# Substitutions in a nanobody against a DNA ligase BRCT domain

The target was the BRCT domain of DNA ligase from Chlamydia felis.

Target sequence: RASASCQGKTFVITGSLEKMTRSEAEASIRNCGGKVGSSVSKSINYLVVGKDPGSKLKKAQELQIPILNESDLLKILYPN

Starting nanobody (VHH), numbered sequentially along the chain: EVQLVESGGGLVQAGGSLRLSCVASGIISSDDILAWYRQPPGNERDWVATIGSRRTVYADSVKGRFTVSRDNAKNTLYLQMNSLEPEDTATYYCWDKYRRIWGQGTLVTVSS

Predicted structure:
């Protein structure tokens, strides 16, 4: 019933979000049992990519970190 | 085309309560993700709360004082605001995340 894809997962957000403020995204991640990280490393689970992402996108691709767009994140945070 | 119209704002004393409504002109489903934001005078819009079909999340500044609910039969989103403080003074907007539609806003002024 609770989203298993969020519990215990670490998300890093890069770029500008269009459907949520950053504070909302971070609060919602924490509400579902996830954590918010500040940098991309092999230890994170997801990079969330908004508009105009910086070097974090390239680093996540190099480390093969799964990438989510904002709509993907919303589905994880607010499941049906 | 869906439009959102907020109402229920006004002048209230600190400690008081108000209930805001946001009425959609079209049909909104339980799967829509709707939110309340507010813009204090001279500041940027701040997130207040978001409601999905099974989860509601609140900003820390309003937890325990504000409650979001929805009545899908009436295409209406509500914000119940209790224990109001002067820093809650703002224009309150509803937001449809998927349609990216803002309402026109309703002003709430909390006097000390």
């Amino acid at each position: 019933r609770a989203s298993a894809s969020c519990q215990g997962k670490t998300f890093v957000i890069t770029g500008s979000l269009e459907k949520m403020t950053r504070s909302e995204a971070e609060a919602s991640i924490r509400n579902c049992g996830g954590k918010v990280g500040s940098s991309v490393s092999k230890s994170i689970n997801y990079l969330v990519v908004g508009k105009d992402p910086g070097s974090k996108l390239k680093k996540a691709q190099e480390l093969q970190i799964p990438i989510l767009n904002e709509s993907d994140l919303l589905k994880i945070l607010y499941p049906n | 085309e869906v439009q959102l119209v907020e109402s229920g704002g006004g002048l209230v004393q600190a400690g008081g309560s108000l209930r805001l409504s946001c009425v959609a002109s079209g049909i909104i489903s339980s799967d829509d993700i709707l939110a309340w934001y507010r813009q204090p005078p001279g500041n940027e819009r701040d997130w207040v709360a978001t409601i999905g079909s099974r989860r509601t999340v609140y900003a820390d500044s309003v937890k325990g004082r504000f409650t979001v609910s929805r009545d899908n039969a009436k295409n209406t989103l509500y914000l119940q605001m209790n224990s109001l403080e002067p820093e809650d003074t703002a224009t309150y907007y509803c937001w449809d995340k998927y349609r990216r539609i803002w309402g026109q806003g309703t002003l709430v002024t909390v006097s000390s």

All structures and effects on binding described here were predicted by computation, and none was measured at the bench.

## p.Arg55Lys

The CDR2 substitution p.Arg55Lys was predicted to impair binding severely. Arg55 had rested against target Cys32 and hydrogen bonded to the backbone of target Leu77, whereas the lysine mutant could not be placed reliably. Since the positive charge was preserved, arginine's reach or its branched hydrogen-bonding group probably mattered. Arg55 stayed.

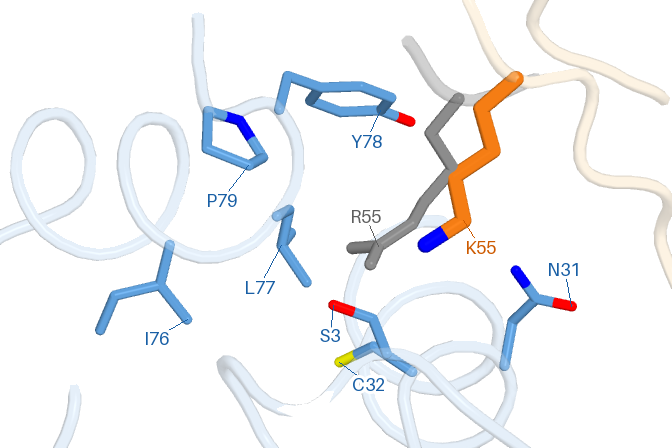
Binder p.Arg55Lys, with the old side chain in gray, the new one in orange and target residues, including Cys32 and Leu77, in blue. Each close-up shows one of several predicted models, with close polar atoms joined by dashes; the description keeps to bonds found in a majority of the models.

## p.Arg100Lys

In CDR3, p.Arg100Lys ranked level with the parent sequence and was not kept. Lysine preserved the salt bridge to target Glu18 and also leaned on target Lys19, so either basic side chain appeared to serve here.

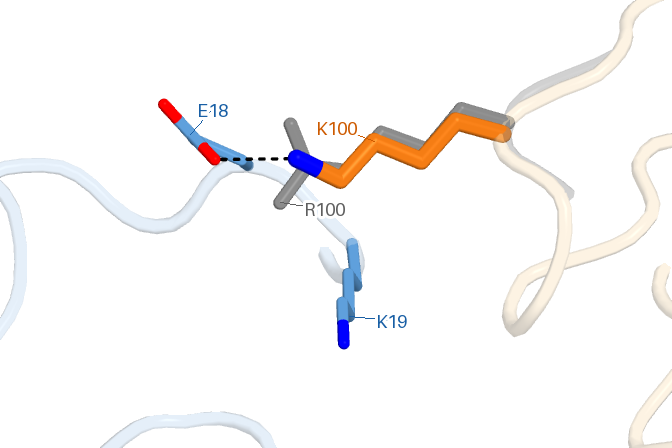
Binder p.Arg100Lys beside target Glu18 and Lys19.

## p.Tyr98Lys

Predicted binding was essentially unchanged by p.Tyr98Lys, and the parent sequence stood. This CDR3 tyrosine had only grazed target Lys19, Leu74 and Lys75, and lysine found no lasting partner. The ring seemed to contribute little.

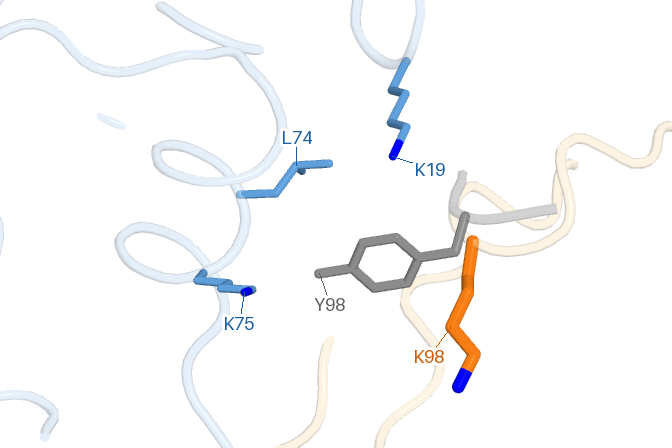
Binder p.Tyr98Lys with target Lys19, Leu74 and Lys75.

## p.Tyr98Asp

The p.Tyr98Asp mutant ranked better and became the parent sequence. Aspartate merely brushed target Lys19, so direct contacts did not explain the gain. Longer-range attraction to that lysine was plausible, although the lack of a penalty for Lys98 argued against charge being the whole story.

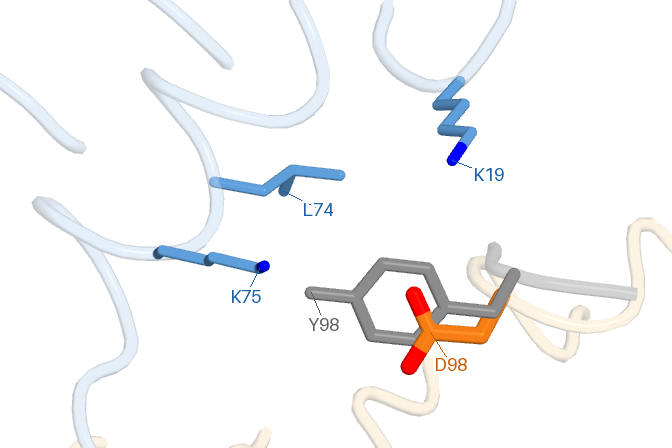
Binder p.Tyr98Asp with target Lys19, Leu74 and Lys75.

## p.Arg55Tyr

With Asp98 in place, p.Arg55Tyr ranked far worse and was discarded. Arginine had lain against target Cys32 and Tyr78 while bonding to the Leu77 backbone. Tyrosine gave no credible complex, suggesting that in this sequence the loop depended on the arginine as an anchor.

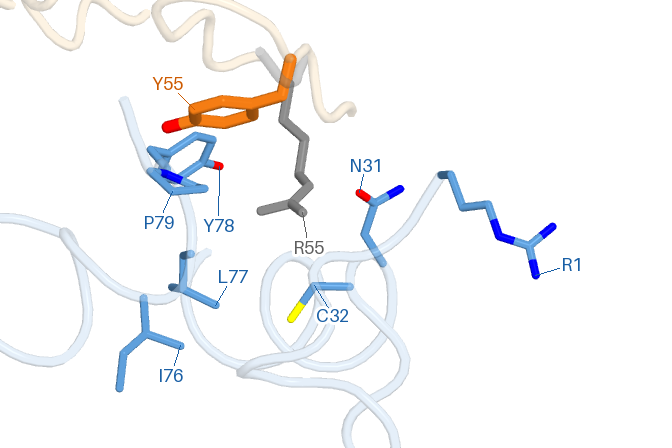
Binder p.Arg55Tyr overlaid on the parent's pose, near target Cys32, Leu77 and Tyr78.

## p.Asp31Asn

The CDR1 substitution p.Asp31Asn made no appreciable difference to the ranking and was not adopted. Both side chains, which are similar in shape, sat against target Asn80. That contact apparently did not require a negative charge.

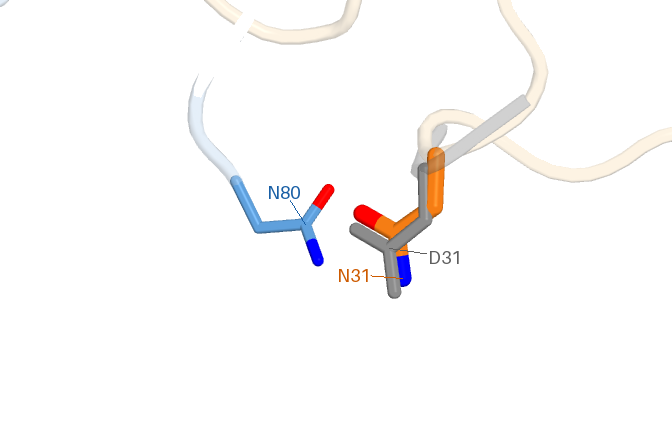
Binder p.Asp31Asn next to target Asn80.

## p.Asp98Ile

Introducing p.Asp98Ile was predicted to impair binding, so Asp98 remained. The glancing contact with target Lys19 disappeared, and isoleucine gained nothing stable in return. Aspartate was thus preferred over aromatic, basic and aliphatic residues here, consistent with a benefit from the carboxylate.

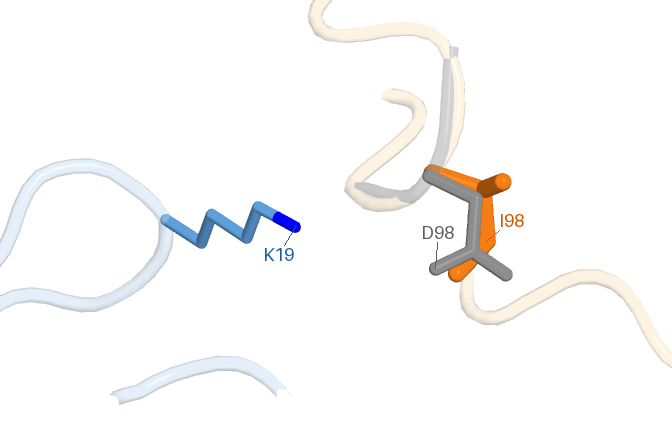
Binder p.Asp98Ile next to target Lys19.

## p.Val57Asn

In CDR2, p.Val57Asn was predicted to improve binding and was carried forward. Valine had rested against target Ser28, Asn31 and Tyr78, but its side chain could not satisfy their polar groups. Asparagine hydrogen bonded to each while staying snug against Ser28 and Tyr78, which probably accounted for the gain. Elsewhere, binder Arg55 settled against target Leu77, and binder Lys97 lost its contact with target Met20.

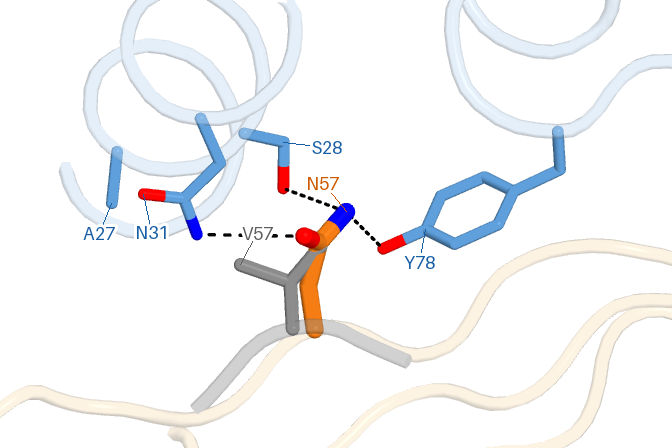
Binder p.Val57Asn among target Ala27, Ser28, Asn31 and Tyr78.

## p.Ile33Val/p.Arg54Gly/p.Lys97Val

The mutant p.Ile33Val/p.Arg54Gly/p.Lys97Val, with a substitution in each CDR, ranked worse and was dropped. The shorter Val33 kept target Tyr78 but no longer reached Leu74. Gly54 gave up arginine's contact with target Asn80, including the hydrogen bond to its backbone. Val97 lay against target Lys19 and Leu74, but lacked lysine's salt bridge to Glu24 and its bond to the Lys19 backbone.

Nearby, binder Ser53 lost its bond to the target Pro79 backbone, and packing against target Tyr78 passed from binder Asn57 to Arg55. Any of these changes could have contributed, and none was isolated.

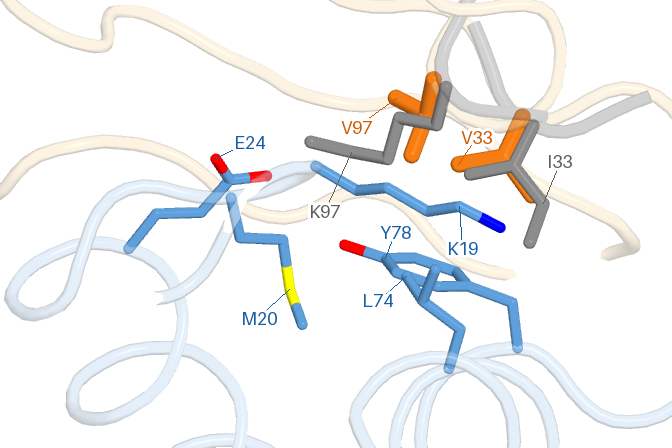
Binder p.Ile33Val/p.Lys97Val with target Lys19, Met20, Glu24, Leu74 and Tyr78.

## p.Arg55Tyr in the Asn57 background

Made on the parent sequence carrying Asn57, p.Arg55Tyr ranked better and was retained. Here arginine had bonded to the backbone of target Ile76 and Leu77 and touched Leu77 and Pro79. Tyrosine kept Pro79 and lay along the target's N-terminal Arg1, Ala2 and Ser3. The neighbouring binder Thr56 gained main-chain hydrogen bonds with Arg1 and Ala2, while the bonds from binder Ser53 to target Pro79 and from binder Asn57 to target Ser28 were lost.

The same substitution had ranked far worse alongside Val57, the only difference between the two backgrounds. Asn57 may have secured the loop enough to free position 55 for another role.

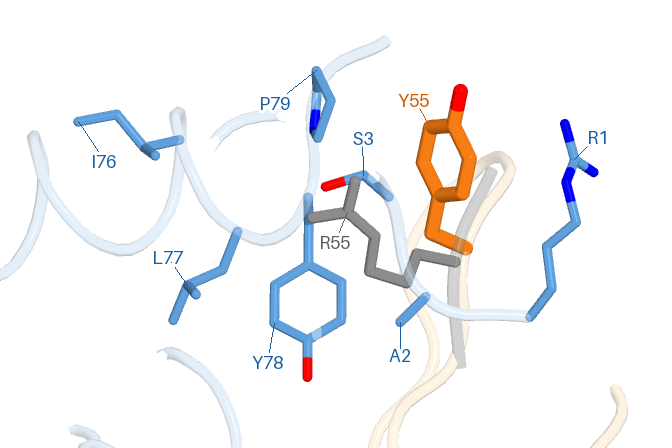
Binder p.Arg55Tyr with target Arg1 to Ser3 and Ile76 to Pro79.

## p.Asn57Trp

A large loss of binding was predicted for p.Asn57Trp, and Asn57 stayed. Asparagine had fitted against target Ser28 and Tyr78, hydrogen bonding to the latter, but with tryptophan no dependable binding mode emerged. The indole was probably too bulky for a site that had accepted valine and asparagine.

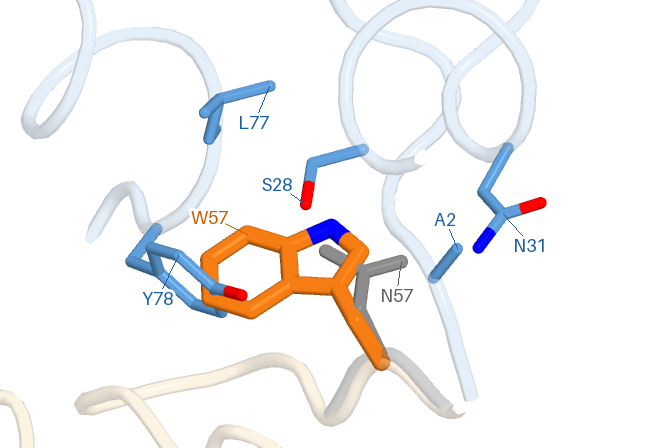
Binder p.Asn57Trp overlaid on the parent's pose, near target Ser28, Asn31 and Tyr78.

## p.Tyr58Leu

The next CDR2 position tolerated p.Tyr58Leu, which ranked about the same and was not taken forward. Tyr58 had bonded to target Asn31 through its own backbone, and leucine only skimmed that residue. Neither the ring nor that bond seemed essential.

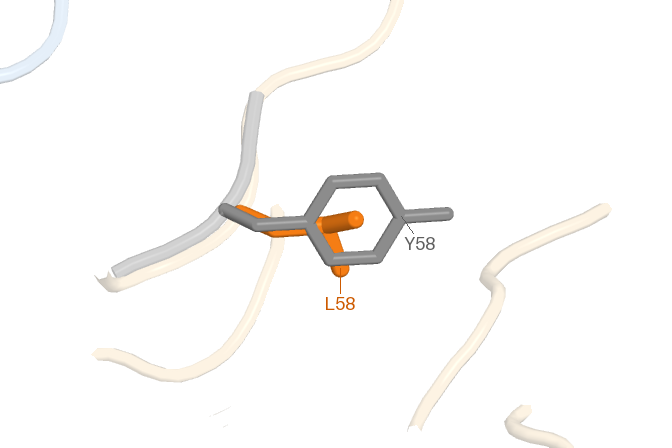
Binder p.Tyr58Leu, with no target residue near enough to be drawn.

## p.Asp31Lys/p.Ser53Met/p.Lys97Tyr

Together, p.Asp31Lys/p.Ser53Met/p.Lys97Tyr were predicted to improve binding, and all three entered the parent sequence. Lys31 made fuller contact with target Asn80 than aspartate had, and Met53 replaced serine's hydrogen bond to Asn80 with packing.

Tyr97 kept lysine's contacts with target Lys19, Met20 and Leu74, though not the bond to the Lys19 backbone. In place of the salt bridge, it pressed against target Glu24 and hydrogen bonded to it. A ring tipped with a hydroxyl plausibly suited this partly nonpolar, partly acidic patch, but the gain could not be assigned to any one substitution. Binder Thr50 meanwhile lost its bond to target Glu24, and binder Arg100 its packing against target Glu18.

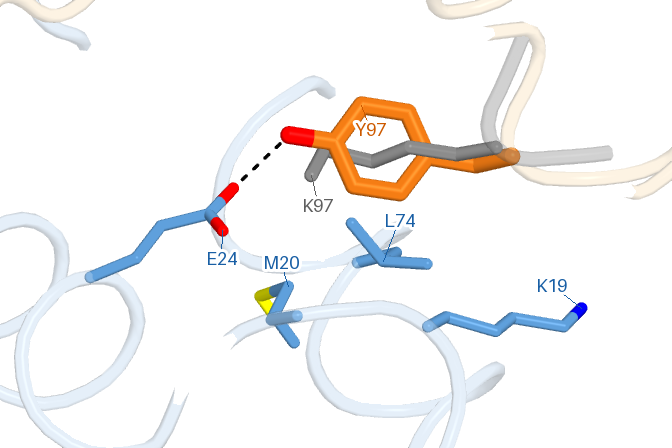
Binder p.Lys97Tyr among target Lys19, Met20, Glu24 and Leu74.

## p.Thr56Pro

The CDR2 mutant p.Thr56Pro ranked far worse and was set aside. Thr56 had paired its main chain with that of target Arg1 and Ala2, whereas proline scarcely reached Arg1. Proline has no amide hydrogen and restricts the backbone, which likely broke the pairing. Binder Arg54 also let go of target Asn80, suggesting that the disturbance spread along the loop.

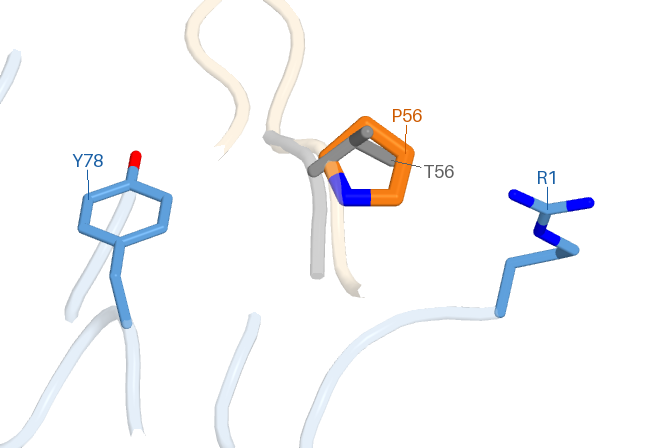
Binder p.Thr56Pro with target Arg1 and Tyr78.

## p.Thr50Tyr/p.Tyr97Leu/p.Arg100Leu

Combining p.Thr50Tyr/p.Tyr97Leu/p.Arg100Leu was predicted to impair binding greatly, and the parent sequence was kept. Thr50 in CDR2 had touched target Tyr78, Tyr97 had covered the patch around target Glu24, and Arg100 had lain against target Lys19 despite their like charges. The mutant had no trustworthy placement to inspect. Crowding at position 50 and loss of the ring and hydroxyl at 97 were both reasonable suspects, but neither could be separated from the change at 100.

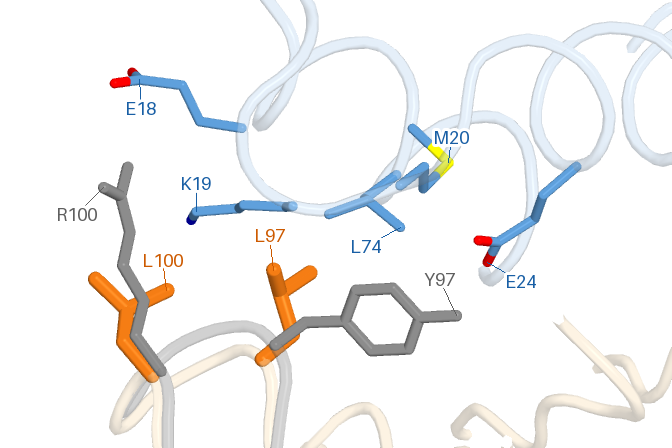
Binder p.Tyr97Leu/p.Arg100Leu overlaid on the parent's pose, with target Glu18, Lys19, Met20, Glu24 and Leu74.

## p.Tyr97Asn

On its own, p.Tyr97Asn ranked far worse, so Tyr97 remained. The tyrosine's contacts with target Lys19, Met20, Glu24 and Leu74 vanished, and the nanobody docked differently, with Asn97 only faintly touching target Val49, Ile67 and Asn69. Lysine and tyrosine could each lay a long nonpolar body across the original patch and bring a polar tip to Glu24. Asparagine was presumably too short to do so.

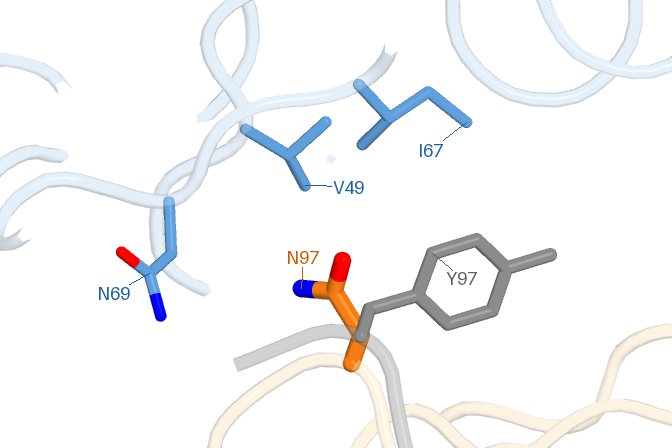
Binder p.Tyr97Asn near target Val49, Ile67 and Asn69, with the parent overlaid on the mutant's pose.

## p.Ile33Phe

In CDR1, p.Ile33Phe was predicted to impair binding sharply and was rejected. Isoleucine had nestled against target Leu74 and Tyr78, while phenylalanine left the complex without a well-defined arrangement. Both residues are hydrophobic, so the size and shape of the rigid ring were the likely problem.

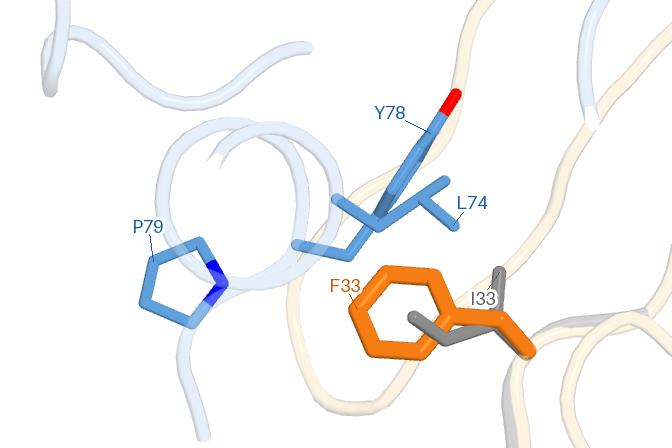
Binder p.Ile33Phe overlaid on the parent's pose, near target Leu74, Tyr78 and Pro79.

## The resulting design

The best design carried p.Asp31Lys/p.Ser53Met/p.Arg55Tyr/p.Val57Asn/p.Lys97Tyr/p.Tyr98Asp. It ranked far better than the starting nanobody, and its interface was predicted with confidence.

Final sequence: EVQLVESGGGLVQAGGSLRLSCVASGIISSKDILAWYRQPPGNERDWVATIGMRYTNYADSVKGRFTVSRDNAKNTLYLQMNSLEPEDTATYYCWDYDRRIWGQGTLVTVSS

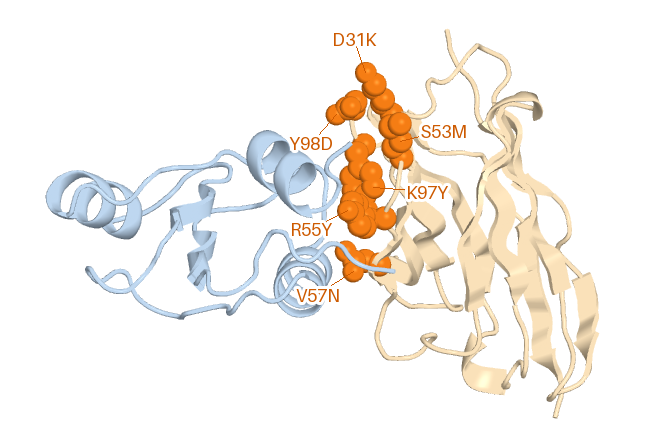
The whole final complex, with the target in pale blue, the binder in pale orange and the side chains that differ from the start as orange spheres.

## What the predictions favored

In CDR2, the predictions favored a compact polar residue at 57, where asparagine ended up bonded to target Asn31 and Tyr78. With that in place, tyrosine was preferred at 55, against the target's N-terminus and Pro79, beside a residue at 56 capable of main-chain pairing. Binder Ile33 supplied a medium-sized aliphatic contact to target Leu74 and Tyr78, Thr50 also met Tyr78, and Lys31, Met53 and Arg54 gathered around target Asn80.

In CDR3, they favored a long side chain with a hydrogen-bonding tip at 97, spanning target Lys19, Met20 and Leu74 to reach Glu24, which the binder's framework Tyr37 and Trp47 also engaged. Aspartate was preferred at 98 and, in the final model, formed a salt bridge with target Lys19, whose backbone was bonded by binder Trp95. Positions 31, 58 and 100 tolerated the single substitutions tried.

The changes to avoid, by these predictions, were large aromatics at 33 or 57, proline at 56, a short side chain at 97, and replacement of Arg55 while position 57 was still valine.